Scientist: The target is the transcriptional activator HlyU: MSFLKRLFGGGSSEAPAAKTTASDPVDYKGFSIQATPFQEGGQYQTCGVIRKEIGGETKEYRFIRADRFTSVDDATDITLRKAKQLVDEQGERLFQ

The starting binder is a nanobody: DVQLVESGGGLVQAGGSLRLSCAASGFIYSSDLLYWGRQAPGKGREWVSGIWVSNGSTAYASSVKGRFTISRDNAKNTLYLQMNNLKPEDTALYYCAKTSITSTTVEIYWGQGTQVTVSS

Structure prediction before any mutation:
Amino acid sequence: MSFLKRLFGGGSSEAPAAKTTASDPVDYKGFSIQATPFQEGGQYQTCGVIRKEIGGETKEYRFIRADRFTSVDDATDITLRKAKQLVDEQGERLFQ
Amino acid sequence: DVQLVESGGGLVQAGGSLRLSCAASGFIYSSDLLYWGRQAPGKGREWVSGIWVSNGSTAYASSVKGRFTISRDNAKNTLYLQMNNLKPEDTALYYCAKTSITSTTVEIYWGQGTQVTVSS
Repeated sequence: MSFLKRLFGGGSSEAPAAKTTASDPVDYKGFSIQATPFQEGGQYQTCGVIRKEIGGETKEYRFIRADRFTSVDDATDITLRKAKQLVDEQGERLFQ
Repeated sequence: DVQLVESGGGLVQAGGSLRLSCAASGFIYSSDLLYWGRQAPGKGREWVSGIWVSNGSTAYASSVKGRFTISRDNAKNTLYLQMNNLKPEDTALYYCAKTSITSTTVEIYWGQGTQVTVSS
């Protein structure tokens, strides 16, 4: 990226950092699940992460859904529900 | 610095296809989400499709599911959107974005966009 281009405008936009809307992690059947919705265009995107310590290493599985909500609480609730479904269906196979 | 540059837009007849590209410079981390959004004249931004760098998990807005396909080329650090069976309603400025979410912050980087115009 050209320093001059950034100085005089144009090119890609850099967003200011915003406070996270990530939920507190929730323990579920030995997994840690966390909703990580983010706001764009007035709506929260439904996405999250599933983690587990396996063999001394933290494994992660990130997921995203098409569902969007104006309420961060609704996005969080749906994300956590989906995370529980993924854990129930696949368990540690999520990390393969 | 992260820089995102879109290309591949243009004028196309309804029913046609276009493939958008987004060249990313700077660091793209495995924990990042890459996505396409669009904005039609006089309307708010609409999320179109996204893909997680770490595991390739994807999602599509219902209005484009079955017609659009998001993909990545890790070797070229490039995000793609294959758009098939285009409709006049798909006319918009299409932009790619990168979102990094930590325990304390959300950072979003956008490109300037590429115009897609679908004639009836």

Where do they meet?

Colleague: Every structure and outcome here is a model's prediction, with nothing measured. Numbering runs sequentially along each chain, not by an antibody scheme. The site centres on two hydrophobic strand residues of the target, Phe38 and Ile64. The binder's Leu33, Tyr35, Thr99 and Ile108 surround Phe38, while its Leu33, Trp47, Trp52 and Ala59 cover Ile64. Binder Tyr35 and Tyr95 hydrogen-bond to target Glu40.

Scientist: If S57N goes into the binder, is the modelled complex more or less stable?

Colleague: Much more stable, by prediction. In CDR2, Ser57 only grazes target Arg62. The longer asparagine hydrogen-bonds to target Tyr61 and the Arg62 backbone, which probably explains the gain. Binder Ile101 also gains a backbone hydrogen bond to Arg62, and Trp47 and Trp110 reach target Glu40. This becomes the best design so far.

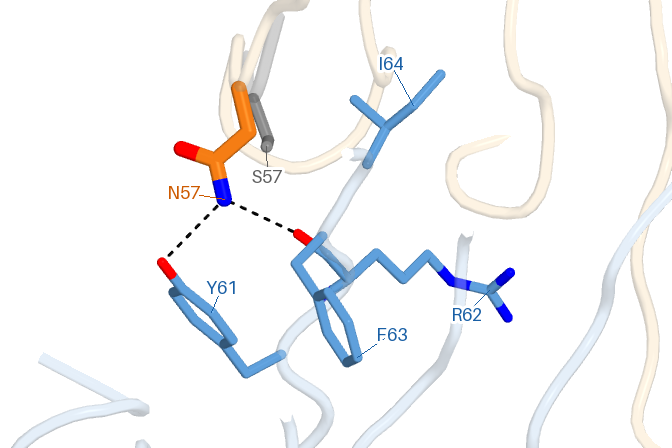
S57N beside target Tyr61 and Arg62, with the old side chain gray, the new one orange and target residues blue. Dashes in these pictures mark polar contacts in a single prediction; some don't hold up in repeat predictions, and the text doesn't count them.

Scientist: Would you expect I101S+E107M to loosen the binder's hold?

Colleague: No, the predicted hold is about unchanged. In CDR3, Ser101 gives up isoleucine's contacts with target Thr36 and Arg62. Met107 still touches target Lys19 but cannot form glutamate's salt bridge. Binder Val106 picks up Thr36, perhaps compensating. Neither replacement is kept.

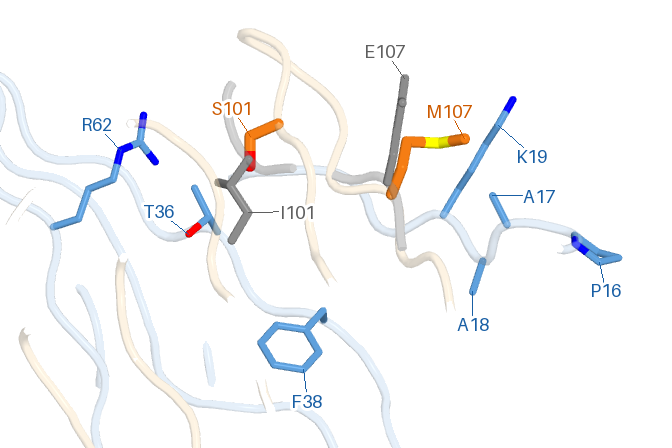
I101S+E107M with target Pro16, Lys19, Thr36 and Arg62.

Scientist: Is the W52Q+T105E variant predicted to bind more strongly?

Colleague: No, it is predicted to bind far more weakly. Trp52 in CDR2 lies against target Cys47, Arg62, Phe63 and Ile64, whereas glutamine retains only Arg62. Binder Asn57 and Ile101 also lose hydrogen bonds. Glu105 in CDR3 adds a salt bridge to target Lys19, but this trial cannot separate the two effects.

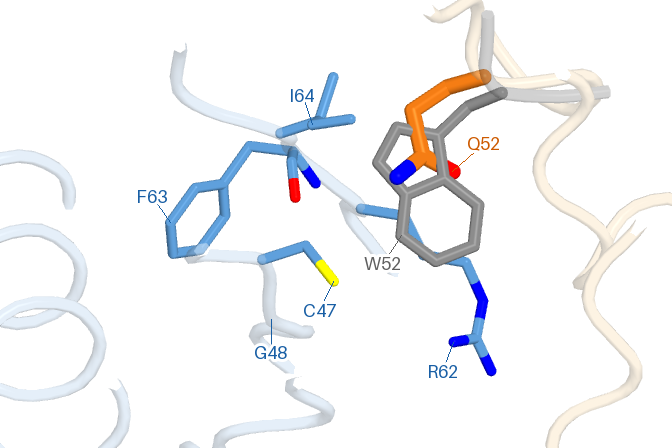
W52Q with target Cys47, Arg62, Phe63 and Ile64.

Scientist: Tighter or looser predicted binding after S103T+I108N?

Colleague: Looser, in the model. Both sit in CDR3. Thr103 preserves the backbone hydrogen bond to target Gln34. Asn108 loses isoleucine's contact with target Phe38 and its backbone bond to Ala17, and binder Glu107 loses its salt bridge. Either replacement could be responsible.

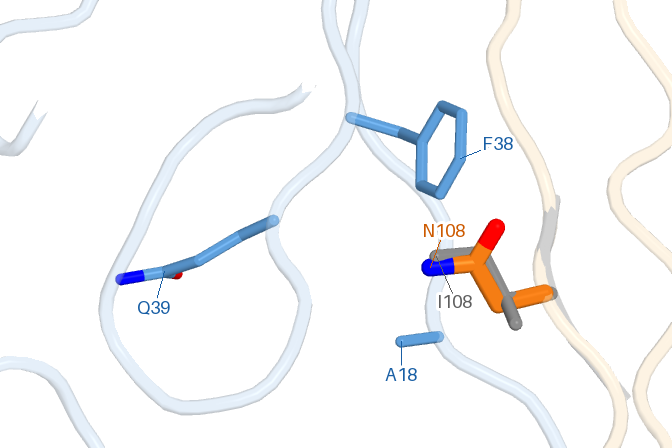
I108N with target Ala18, Phe38 and Gln39.

Scientist: Does W52M reduce the computed affinity?

Colleague: Yes, computed affinity falls. Methionine still reaches target Arg62, Phe63 and Ile64, but loses Cys47 and tryptophan's hydrogen bond to the Phe63 backbone. A flexible chain may cover this strand less well than a flat ring.

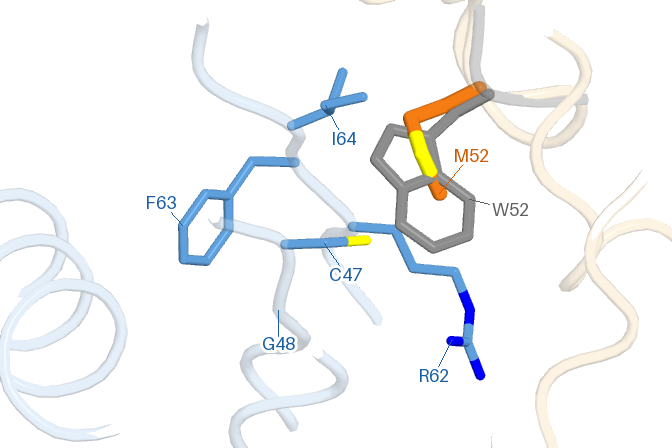
W52M with target Cys47, Arg62, Phe63 and Ile64.

Scientist: Is the W52F variant expected to bind worse?

Colleague: No, it is expected to bind about equally, so Trp52 stays. Phenylalanine loses the same Cys47 contact and hydrogen bond as methionine, yet without the penalty. That suggests the aromatic ring matters more than either interaction.

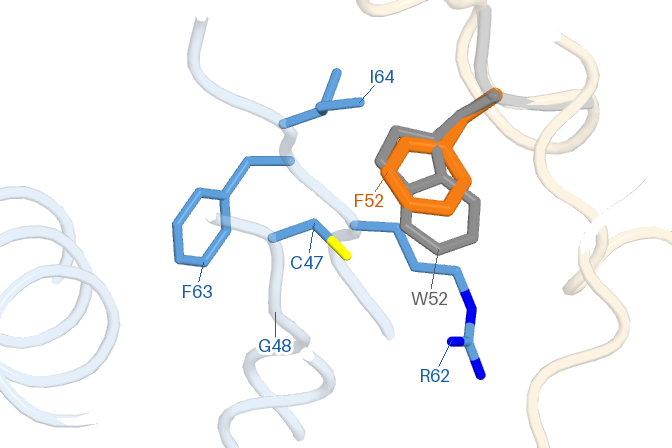
W52F with target Cys47, Arg62, Phe63 and Ile64.

Scientist: With E107P, is the modelled complex more or less stable?

Colleague: Far less stable, the model says. Glu107 touches target Pro16 and pairs with Lys19, while proline makes no lasting contact and the binder shifts position. Proline's constrained backbone may distort this stretch of CDR3, which runs alongside a target strand.

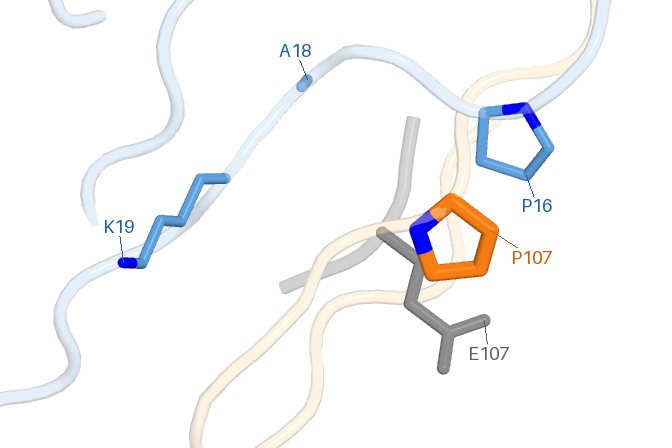
E107P with target Pro16, Ala18 and Lys19.

Scientist: Would you expect T105E alone to loosen the hold?

Colleague: Yes, the predicted hold loosens sharply. Thr105 rests against target Lys19, and glutamate keeps that contact while adding a salt bridge. The contacts don't explain the loss, but it shows that an extra charge pair is no guarantee of improvement.

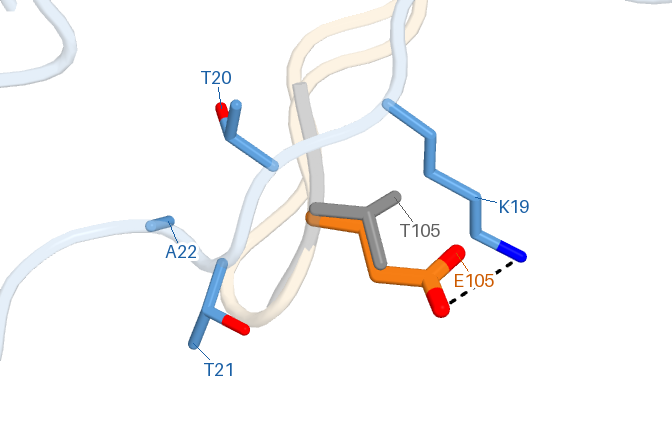
T105E with target Lys19, Thr20, Thr21 and Ala22.

Scientist: Is S103T alone predicted to strengthen binding?

Colleague: No, predicted binding is weaker. Ser103's backbone hydrogen-bonds to target Gln34, whereas threonine here only brushes Thr20, Ala22 and Gln34. Its branched side chain may suit the loop poorly. The bond survives in S103T+I108N, so its loss is an uncertain explanation.

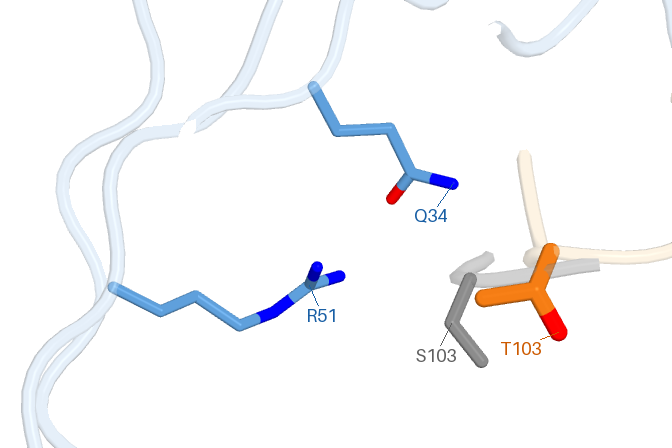
S103T with target Gln34 and Arg51.

Scientist: Tighter or looser in the model after A59L+T104V?

Colleague: Much looser, by prediction. Ala59 in CDR2 fits against target Ile64 and Arg65, and Thr104 in CDR3 pairs backbones with target Ala22. The variant cannot be placed reliably, so its contacts are unknown. Crowding by leucine is only one possibility.

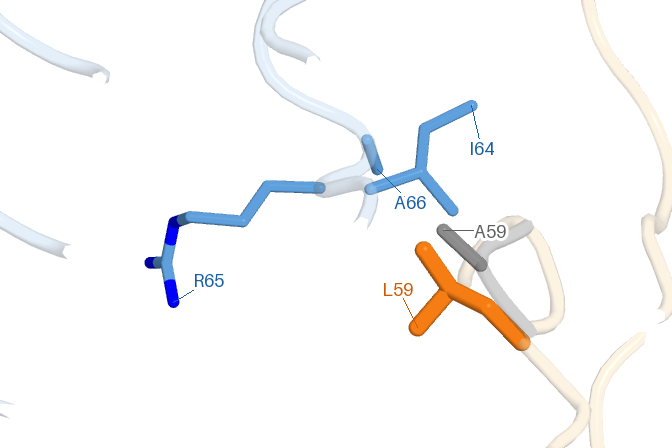
A59L with target Ile64, Arg65 and Ala66.

Scientist: Does I101D+Y109D reduce the predicted affinity?

Colleague: Yes, predicted affinity drops steeply. These CDR3 residues normally lean on target Thr36 and Pro16, respectively. With two aspartates, no dependable arrangement of the complex emerges. Trading nonpolar surface for charges that prefer water is plausibly costly, though neither replacement is isolated.

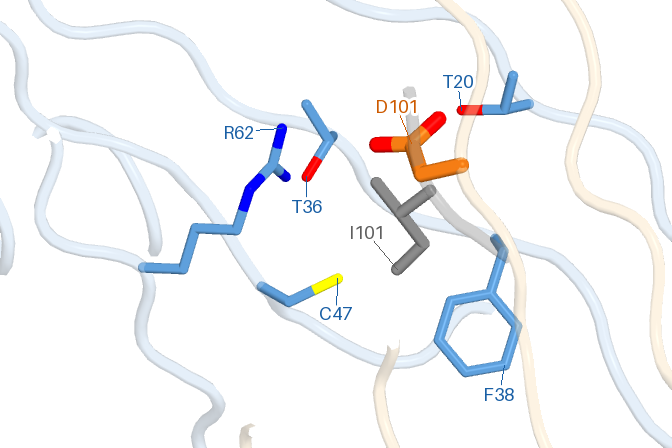
I101D with target Thr36, Phe38 and Arg62.

Scientist: Is the T58S+I108T variant expected to bind worse?

Colleague: No, it is expected to bind better. Position 58 in CDR2 only skims target Ile64 either way. Thr108 keeps the backbone bond to target Ala18 but loses Ala17 and Phe38. Binder Val106 now meets Phe38, while Glu107 loses its salt bridge. These exchanges don't clearly explain the gain. Both replacements join S57N in the best design so far.

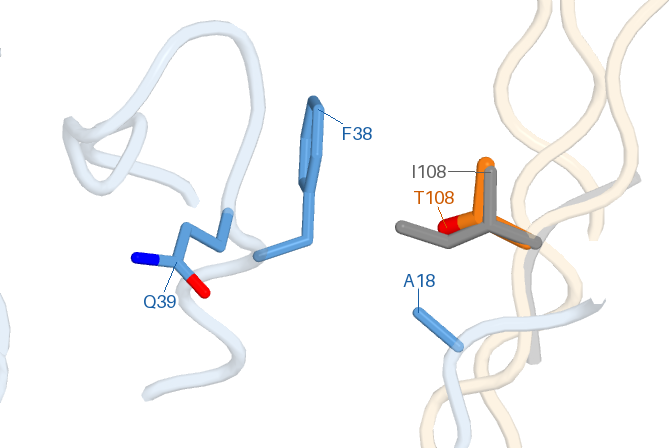
I108T with target Ala18, Phe38 and Gln39.

Scientist: If W52Q goes into that design, is the modelled complex more or less stable?

Colleague: Less stable, as computed. Glutamine here keeps target Arg62, Phe63 and Ile64, and even the hydrogen bond to the Phe63 backbone, though it loses Cys47. A hydrogen-bonding amide apparently cannot stand in for the ring.

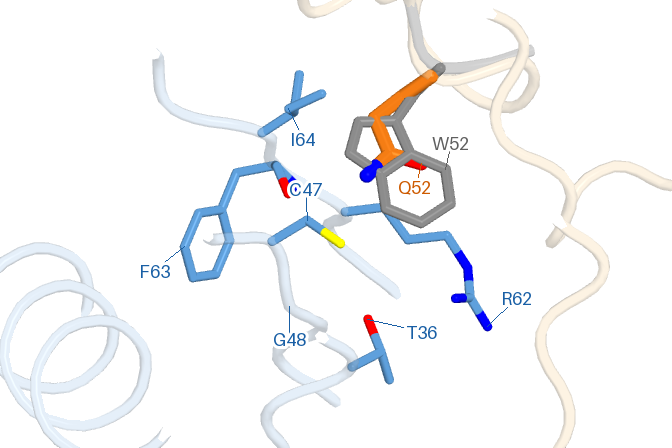
W52Q with target Cys47, Arg62, Phe63 and Ile64.

Scientist: Would you expect W52Q+S103E to loosen the hold?

Colleague: Yes, the predicted hold is far looser. Gln52 makes the same contacts as it does alone, and Glu103 retains serine's backbone bond to target Gln34. The larger drop suggests glutamate adds a penalty that the contacts don't reveal.

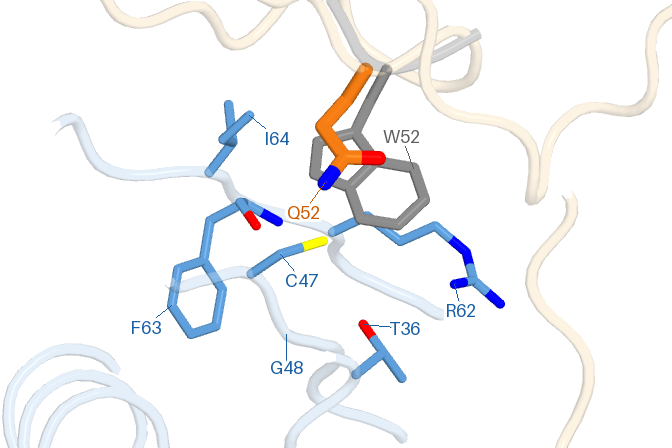
W52Q, from W52Q+S103E, with target Cys47, Arg62, Phe63 and Ile64.

Scientist: Is the T105I+T108W variant predicted to bind more strongly?

Colleague: No, the prediction is weaker binding. Ile105 loses threonine's contact with target Lys19. Trp108 reaches target Phe38 and Gln39 but gives up the backbone bond to Ala18. The binder shifts, and its Trp47 and Tyr95 stop packing against target Glu40. The added bulk may push CDR3 out of alignment.

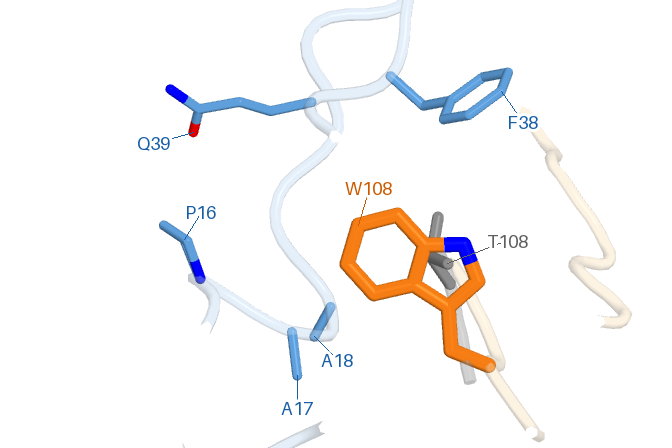
T108W with target Ala18, Phe38 and Gln39.

Scientist: Tighter or looser predicted binding after T99S+Y109F?

Colleague: Neither, really, in the model. In CDR3, Ser99 lacks threonine's methyl group and scarcely reaches target Phe38, which binder Val106 also leaves. Phe109 sits against target Ala17 as tyrosine does, suggesting the hydroxyl matters little. The pair is not kept.

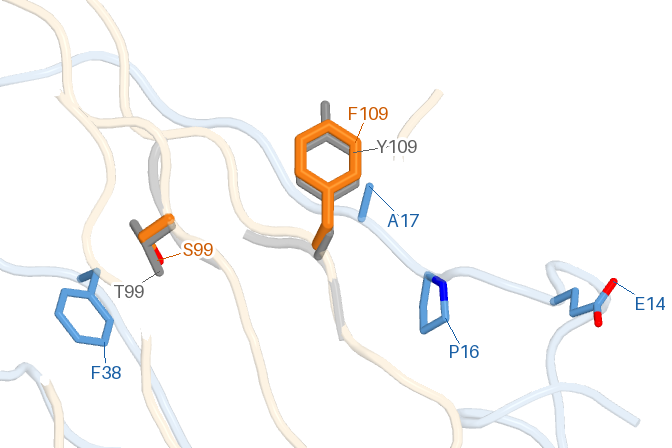
T99S+Y109F with target Pro16, Ala17 and Phe38.

Scientist: Does W52F+T99V reduce the computed affinity?

Colleague: No, computed affinity rises. Phe52 covers target Cys47, Arg62, Phe63 and Ile64 without tryptophan's hydrogen bond. Val99 swaps threonine's hydroxyl for a methyl beside target Phe38, plausibly a better nonpolar match. Binder Trp47 also gains target Phe38, Ile64 and Ala66. W52F alone is neutral in an earlier design, which hints at a role for valine without isolating it. Both enter the best design so far.

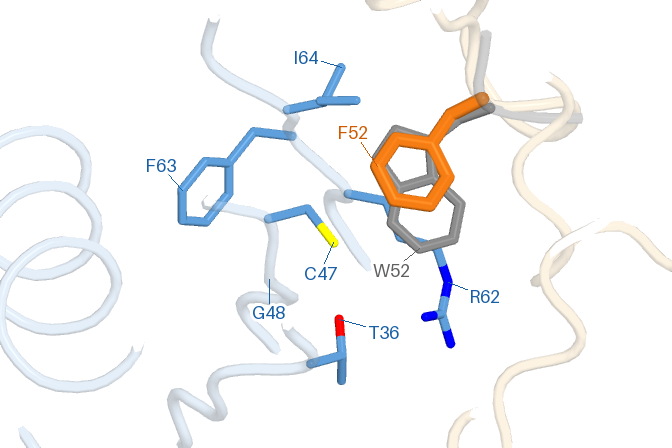
W52F with target Cys47, Arg62, Phe63 and Ile64.

Scientist: Is the Y109V variant expected to bind worse?

Colleague: No, expected binding is about equal. Tyr109 lies against target Ala17, which the smaller valine hardly reaches, so that contact seems to contribute little. Tyrosine stays.

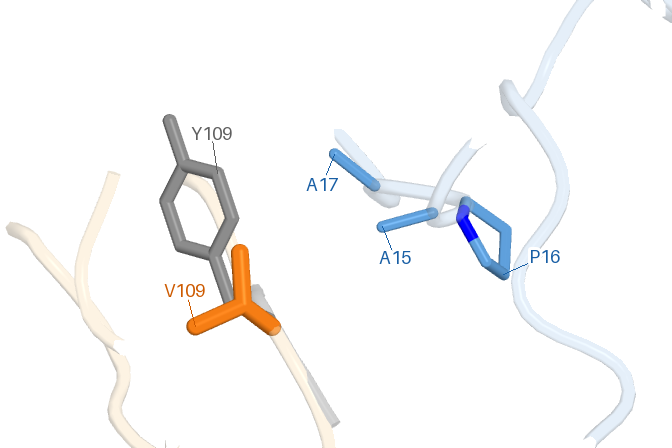
Y109V with target Ala15, Pro16 and Ala17.

Scientist: Which design ranks highest overall?

Colleague: The one carrying W52F+S57N+T58S+T99V+I108T. It is predicted to bind far better than the start, with a confidently modelled interface.

Its sequence is: DVQLVESGGGLVQAGGSLRLSCAASGFIYSSDLLYWGRQAPGKGREWVSGIFVSNGNSAYASSVKGRFTISRDNAKNTLYLQMNNLKPEDTALYYCAKVSITSTTVETYWGQGTQVTVSS

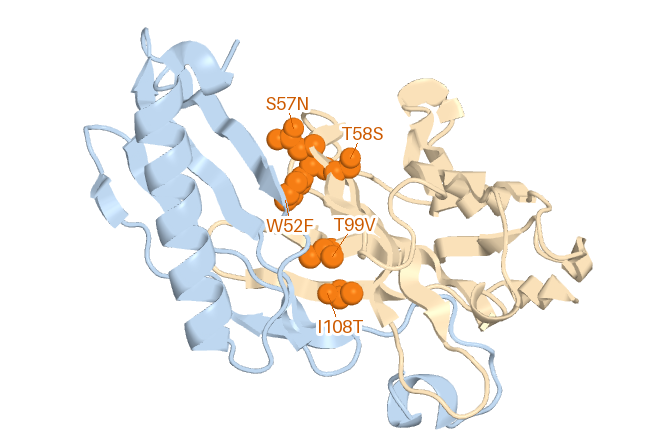
The whole final complex, with the target pale blue, the binder pale orange and side chains that differ from the start as orange spheres.

Scientist: So what does this target want from a binder?

Colleague: The predictions favor nonpolar cover for target Phe38 and Ile64, supplied by binder Leu33, Tyr35, Trp47, Ala59, Val99 and Val106. Target Glu40 takes polar partners in binder Tyr35, Arg45, Tyr95 and Trp110. In CDR2, they favor an aromatic ring at 52 and a hydrogen-bonding asparagine at 57. In CDR3, they favor backbone pairing with target Ala18, Thr20 and Ala22, with serine at 103 and threonine at 105.

They disfavor methionine or glutamine at binder position 52, threonine at 103, glutamate at 105 and proline at 107. Extra bulk at 59 or 108, glutamate at 103 and aspartate at 101 or 109 also look risky, though that evidence comes only from paired replacements.